# Substitutions in a minibinder against glycine cleavage system H protein

The target is the glycine cleavage system H protein of a Dehalococcoidia bacterium.

Target sequence: MGEGEPTQTPHDLAYSNDHLWVRRDGGEALLGVTAFACDQLGEIVYVELPEAGTVLHQDEPFGVIESVKSVSDLFAPVSGLVVERNDAAVGAPEVIGQSPYGEGWLLRVSVGDEGEMDSLMDATTYRETFLGD

Starting binder, 71 residues: SHHMSERERERERRKEILRRVDQLLREGEENGMTEEIFEEIERILYRYEDKEPLLVKNLFKFLEKVREENQ

Predicted complex (target, then binder):
Amino acid sequence: MGEGEPTQTPHDLAYSNDHLWVRRDGGEALLGVTAFACDQLGEIVYVELPEAGTVLHQDEPFGVIESVKSVSDLFAPVSGLVVERNDAAVGAPEVIGQSPYGEGWLLRVSVGDEGEMDSLMDATTYRETFLGD
Amino acid sequence: SHHMSERERERERRKEILRRVDQLLREGEENGMTEEIFEEIERILYRYEDKEPLLVKNLFKFLEKVREENQ
């Protein structure tokens, strides 16, 4: 079995330097925080996320994620219009750490600038940069 | 000088609550996780229950896990 597997970094996602992942779905994208970021934060007890209709701007703060040990701003990996916020994660933030690439997603956005996707890392580059692979 | 928004005031309140809880947990790690430490954290949580109900709910869940780990 794959017990003891290192921090997950799914290969079908793009990654920012600020530890957000992006899953493309046509002109939309799902955003969340990486398992590495969750490990660094500890148990998440609060998350502040913008409502649908908010415009995000790449590399600007859009929300806050809080644990007892740490408080971090969330920086937009791409520009776009928020079309859905994960209210289940707002109401029960522990899901973010329990399932960062699944149920713990944060926002769905309509991507405003497709060229910004080219500035993001693939899984291999992200792991080399932050996990020492 | 700038007017602080309601959201910024809420964020500062949460940061202060978390800072106080973290301080007590660190004291417990250094000097022993006593019932007095848990009771003091709980007093903070009850004080803020009306103003920060969601954070307080989540912190009670977190504290329950900490109690289990120290049994």
């Amino acid at each position: 079995m794959g017990e003891g597997e290192p921090t997950q970094t799914p290969h079908d996602l793009a990654y920012s330097n600020d530890h957000l992942w992006v899953r493309r779905d046509g002109g939309e994208a799902l955003l969340g925080v990486t398992a590495f970021a969750c490990d660094q934060l500890g148990e998440i007890v609060y998350v502040e996320l913008p409502e649908a209709g908010t415009v995000l701007h790449q590399d600007e703060p859009f929300g806050v994620i809080e644990s007892v040990k740490s408080v971090s701003d969330l920086f937009a990996p791409v520009s776009g219009l928020v079309v859905e916020r994960n209210d289940a994660a707002v109401g029960a933030p522990e899901v973010i750490g329990q399932s960062p690439y699944g149920e713990g997603w944060l926002l769905r956005v309509s991507v405003g600038d497709e060229g910004e996707m080219d500035s993001l890392m693939d899984a291999t580059t992200y792991r080399e940069t932050f996990l020492g692979d | 000088s700038h007017h602080m928004s309601e959201r910024e005031r809420e964020r500062e309140r949460r940061k202060e609550i978390l800072r106080r809880v973290d301080q007590l947990l660190r004291e417990g790690e250094e000097n022993g996780m006593t019932e007095e430490i848990f009771e003091e954290i709980e007093r903070i949580l009850y004080r803020y229950e009306d103003k920060e109900p969601l954070l307080v709910k989540n912190l009670f869940k977190f504290l329950e896990k900490v109690r289990e780990e120290n049994q």

The target's site combines acidic E43, E48, E66 and E94 with nonpolar surfaces from V45, Y46, V68 and P93. The binder meets it with helices 1 and 3.

All structures and binding changes here are computed predictions, unconfirmed by measurement. Each step substitutes binder residues in the incumbent, the best design so far, and is compared with it.

## Step 1: L to M at position 55, K to E at position 61

Q: How do a methionine and a charge reversal in helix 3 fare?

A: The variant is predicted to bind worse. M55 trades the target's V45 for E66 while keeping Y46. The binder's K61 salt bridge to target E94 gives way to two neighbouring negative charges, which probably repel.

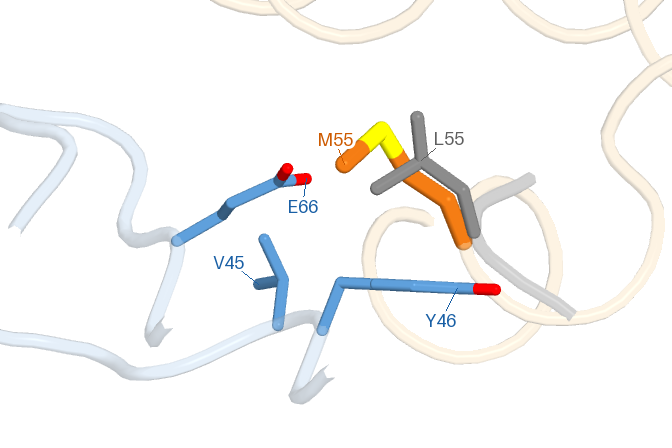
L to M at position 55 beside target V45, Y46 and E66, with the old side chain gray, the new one orange and target residues blue. Each close-up shows one of several predicted models, with close polar atoms joined by dashes; the discussion ignores those that don't recur across predictions.

## Step 2: R to D at position 7, R to Y at position 14, F to I at position 62

Q: What follows from replacing two arginines and a phenylalanine?

A: Predicted affinity is much lower, and no reliable binding pose emerges. In the incumbent, both arginines pair with target E48, R14 also pairs with E66, and F62 rests against E43 and V68. Removing positive charge from this acidic patch is a plausible cause.

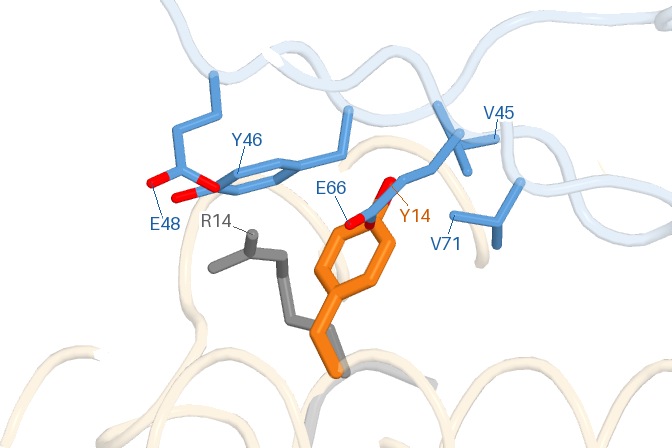
R to Y at position 14, overlaid on the earlier pose, with target Y46, E48 and E66.

## Step 3: R to K at position 14, K to F at position 65

Q: How does the binder respond to this lysine and phenylalanine?

A: It is a far poorer predicted binder, with an uncertain placement. Lysine keeps the charge but lacks the broad guanidinium group with which R14 bridges target E48 and E66. Phenylalanine cannot replace K65's salt bridge to target E43, so either substitution could be responsible.

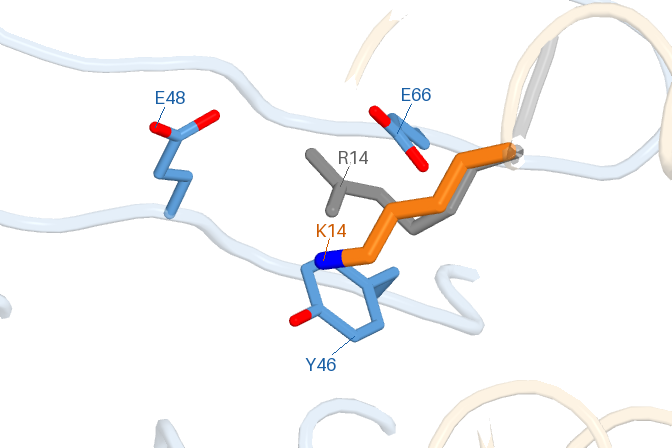
R to K at position 14, overlaid on the earlier pose, with target Y46, E48 and E66.

## Step 4: Q to E at position 23, F to L at position 62, E to R at position 68

Q: What comes of a smaller hydrophobic residue and two charge changes?

A: This design is predicted to bind better and becomes the incumbent. L62 keeps the contact with target E43 but leaves V68, which the binder's V21 now touches. Binder positions 23 and 68 make no lasting target contact before or after. Repacking may help, but no substitution can be credited alone.

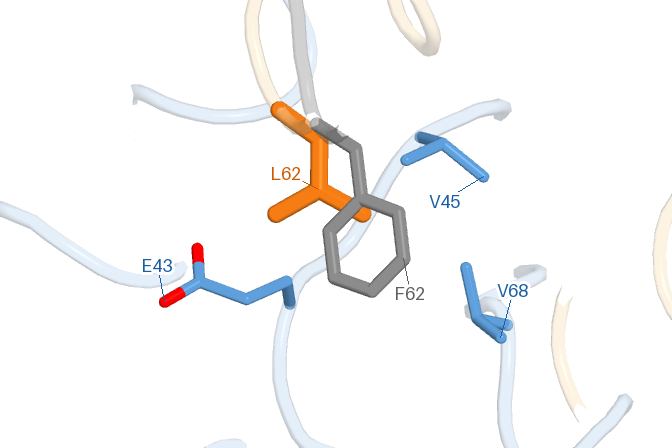
F to L at position 62, with target E43, V45 and V68.

## Step 5: D to T at position 22, L to I at position 55, L to I at position 62

Q: What do three beta-branched side chains do?

A: Predicted affinity is far lower. All three positions keep their partners, so their contacts do not explain the drop. Elsewhere, the binder's L18 loses target S67 and V68, and R11 stops packing against E48. Branching near the backbone may shift how the helices sit.

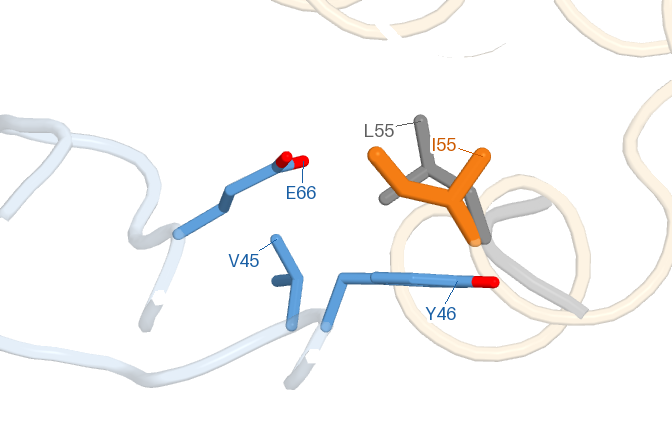
L to I at position 55, with target V45, Y46 and E66.

## Step 6: E to S at position 10, D to K at position 22

Q: What happens when two acidic residues in helix 1 are replaced?

A: The result is a better predicted binder, and both substitutions carry forward. Position 10 stays out of steady contact. D22 touched only target V68, whereas the longer K22 also reaches K69 and hydrogen bonds to its backbone.

The binder's L18 gains target E66, L54 gains V90, and K57 hydrogen bonds to the G91 backbone, although R11's packing on E48 and L18's on S67 are lost. Shedding negative charge may also suit this acidic site.

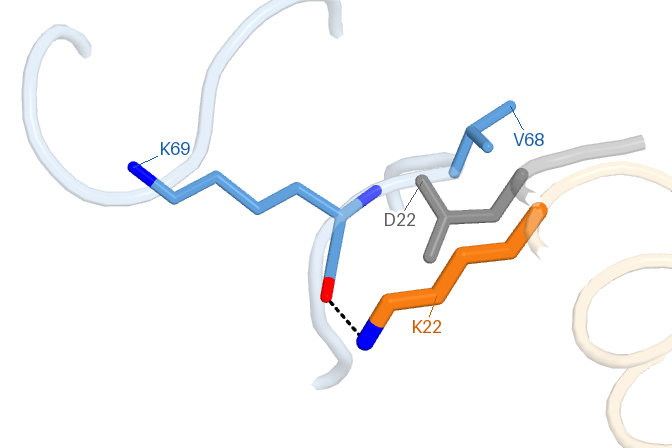
D to K at position 22, with target V68 and K69.

## Step 7: L to K at position 55, N to D at position 58

Q: How do two new charges in helix 3 fare?

A: The variant is predicted to bind much worse, and its pose is unresolved. In the incumbent, L55 covers target V45 and Y46, while N58 touches V45 and P93 and hydrogen bonds to the V45 backbone. Burying charges there is probably costly, and aspartate lacks asparagine's side-chain hydrogen bond donor.

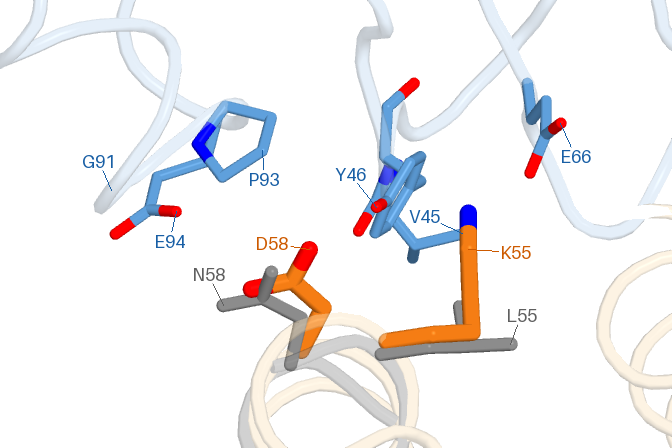
N to D at position 58 and L to K at position 55, overlaid on the earlier pose, with target V45, Y46 and P93.

## Step 8: K to T at position 22, K to E at position 57

Q: What is the effect of exchanging these two lysines?

A: Predicted affinity is lower. T22 hydrogen bonds to the backbone of target V68 instead of K69, and E57 loses the bond to G91. The binder's L62 gains target V68, but V21 loses it, and L54 leaves V90 and G91. The lysines may help anchor both edges.

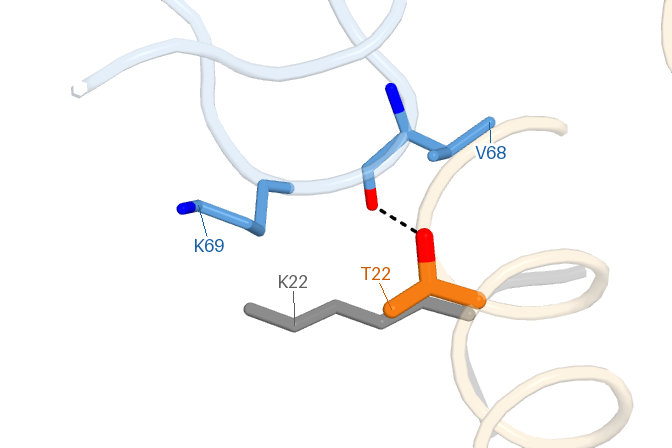
K to T at position 22, with target V68 and K69.

## Step 9: V to R at position 21, N to Y at position 58

Q: What follows from enlarging a side chain on each contacting helix?

A: This is a much poorer predicted binder, with no dependable pose. The incumbent's V21 sits against target V68, and N58 against V45 and P93. Larger residues may crowd these spots and disrupt the bond to the V45 backbone.

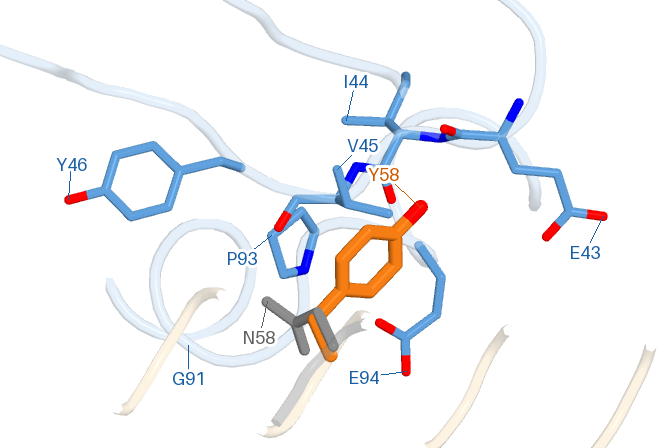
N to Y at position 58, overlaid on the earlier pose, with target V45, Y46 and P93.

## Step 10: L to F at position 55, E to A at position 69, N to Q at position 70

Q: How does an aromatic ring fare alongside two changes near the C-terminus?

A: The design is predicted to bind far worse. F55 keeps target Y46 but loses V45, while binder positions 69 and 70 remain without steady contacts. Helix 1 also loses L18's contact with target E66, V21's with V68 and K22's hydrogen bond. The ring may fit poorly and displace the binder.

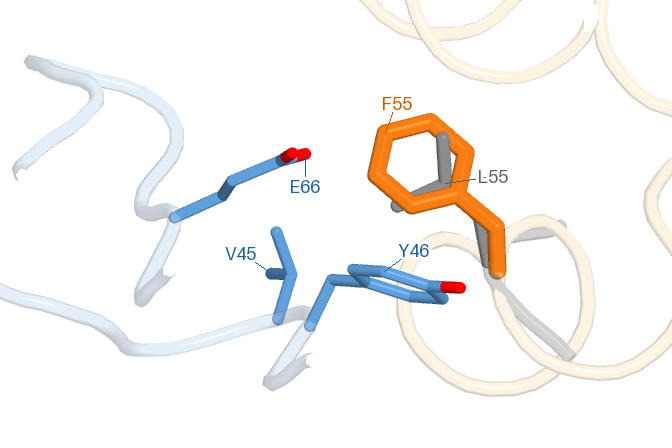
L to F at position 55, with target V45, Y46 and E66.

## Step 11: L to Y at position 54, K to H at position 65

Q: What do two polar rings in helix 3 do?

A: Predicted affinity is about the same, and the incumbent stays. Y54 keeps target Y46 and V90, swaps G91 for P93, and hydrogen bonds to the V47 and V90 backbones. H65 only grazes target E43, losing the salt bridge.

The binder's R14 gains a hydrogen bond to target Y46 but loses its E48 bridge, R7 stops packing on E48, and L62 gains V45. Gains and losses may cancel.

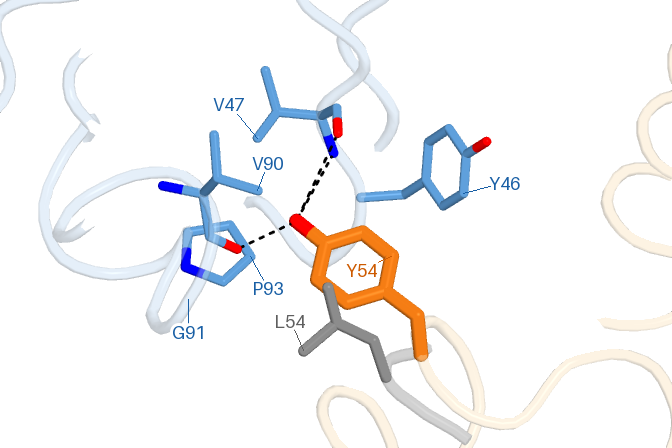
L to Y at position 54, with target Y46, V47, V90, G91 and P93.

## Step 12: R to E at position 7, R to L at position 14, L to F at position 18

Q: What comes of an acid and two hydrophobic substitutions in helix 1?

A: The variant is predicted to bind much worse and cannot be placed reliably. Neither E7 nor L14 can form the arginines' salt bridges to the target's glutamates. F18 also adds bulk where leucine lay against target E66 and V68.

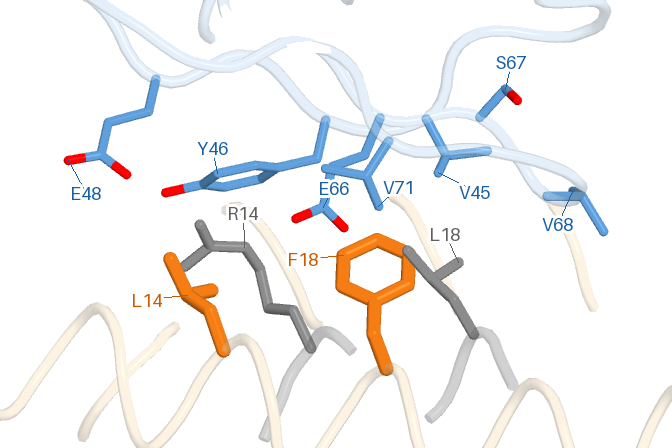
L to F at position 18 and R to L at position 14, with target Y46, E48, E66 and V68.

## Step 13: R to I at position 11, R to W at position 14, K to H at position 57

Q: How does the binder respond to replacing three basic residues?

A: Predicted affinity is far lower, with no trustworthy pose. Tryptophan might cover target Y46 as R14 did, but neither it nor I11 can pair with E48, a likely cost. K57's bond to target G91 is also at risk.

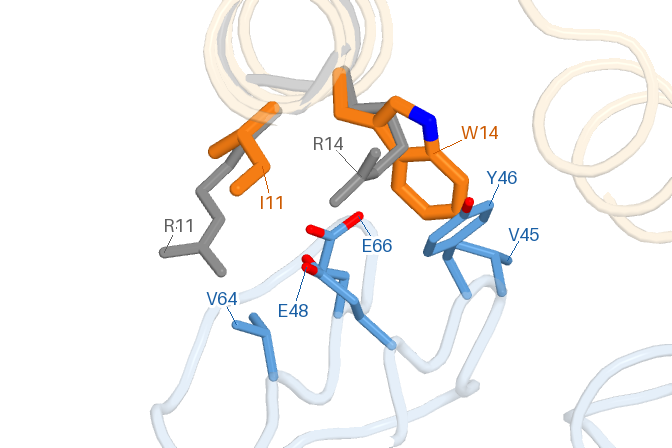
R to W at position 14 and R to I at position 11, overlaid on the earlier pose, with target Y46, E48 and E66.

## Step 14: K to E at position 22, K to A at position 65

Q: What happens when lysines become glutamate and alanine?

A: The result is a poorer predicted binder. E22 touches target V68, but its carboxylate cannot donate lysine's hydrogen bond to the K69 backbone. A65 gives up the salt bridge to target E43, and the binder's V21 loses V68.

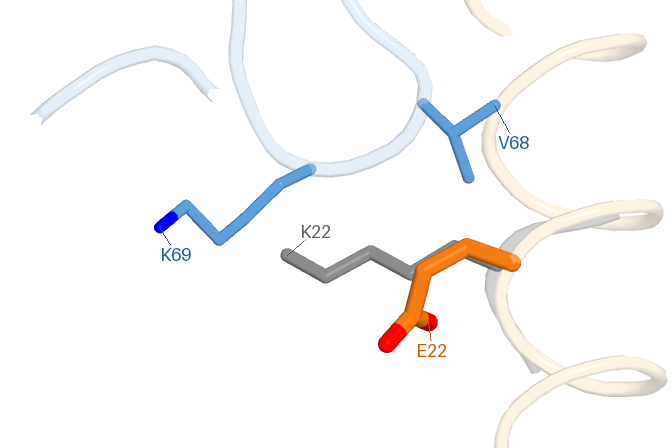
K to E at position 22, with target V68 and K69.

## Step 15: R to E at position 7, K to L at position 22

Q: What is the effect of glutamate and leucine in helix 1?

A: This variant is predicted to bind worse. E7 loses target E48, and L22 keeps V68 but not K69. The binder's L18 and V21 lose target E66 and V68, respectively. A pose survives, suggesting that losing R7 alone does not explain steps 2 and 12.

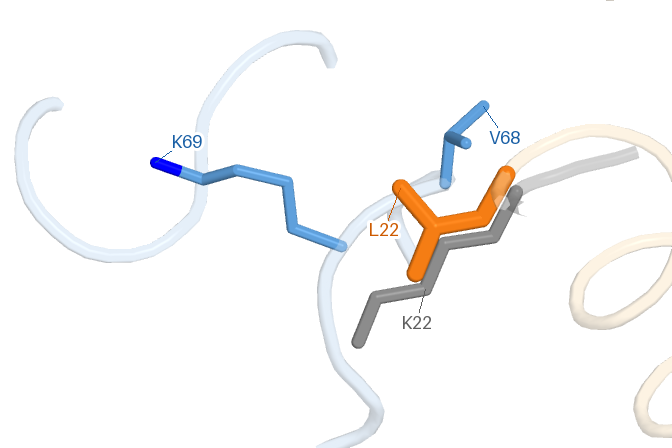
K to L at position 22, with target V68 and K69.

## Step 16: R to Q at position 14, L to K at position 54, L to R at position 55

Q: What follows from a neutral amide in helix 1 and two positive charges in helix 3?

A: Predicted affinity is much lower, and the pose is uncertain. Glutamine cannot form R14's salt bridges, and charges replace the leucines covering target V45, Y46 and V90. Positive charge apparently needs the right location, even on an acidic target.

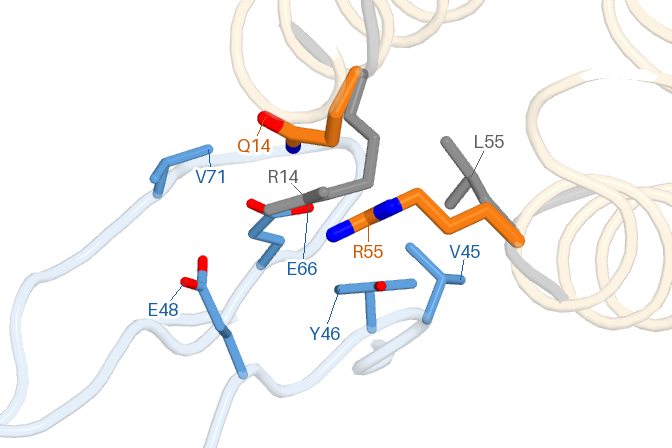
R to Q at position 14 and L to R at position 55, overlaid on the earlier pose, with target V45, Y46, E48 and E66.

## The final design

The best design comes from step 6 and retains the substitutions of step 4. It is predicted to bind far better than the start, with a confidently modelled interface.

Final sequence: SHHMSERERSRERRKEILRRVKELLREGEENGMTEEIFEEIERILYRYEDKEPLLVKNLFKLLEKVRRENQ

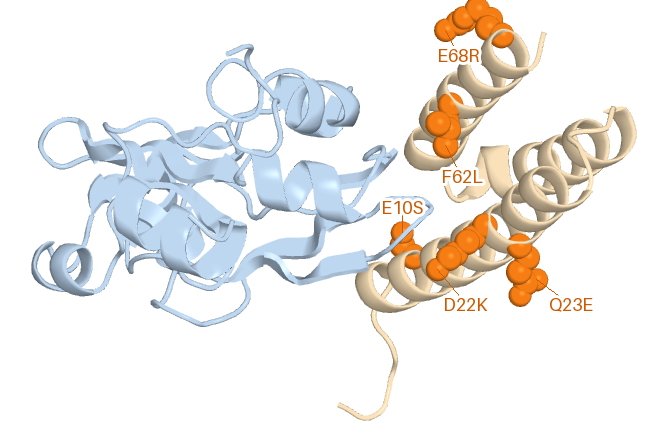
The final complex, with the target pale blue, the binder pale orange and side chains that differ from the start as orange spheres.

## What this target wants

Substitutions always came in groups, so preferences at single positions are inferences.

The predictions favor positive binder residues facing the target's glutamates: R7 and R11 at E48, K61 at E94, K65 at E43, and especially R14 between E48 and E66. Every variant replacing R14 lacks a reliable pose.

They also favor leucine at binder position 55 over target V45 and Y46, asparagine at 58 for the V45 backbone, and lysines at 22 and 57 for the K69 and G91 backbones. The binder's L18, V21, L54, L59 and L62 supply the surrounding packing, with tyrosine apparently tolerated at 54.

The predictions argue against acids facing the target's glutamates, charges on the V45 and Y46 patch, bulky residues at binder positions 21 and 58, and changing the shape of L55.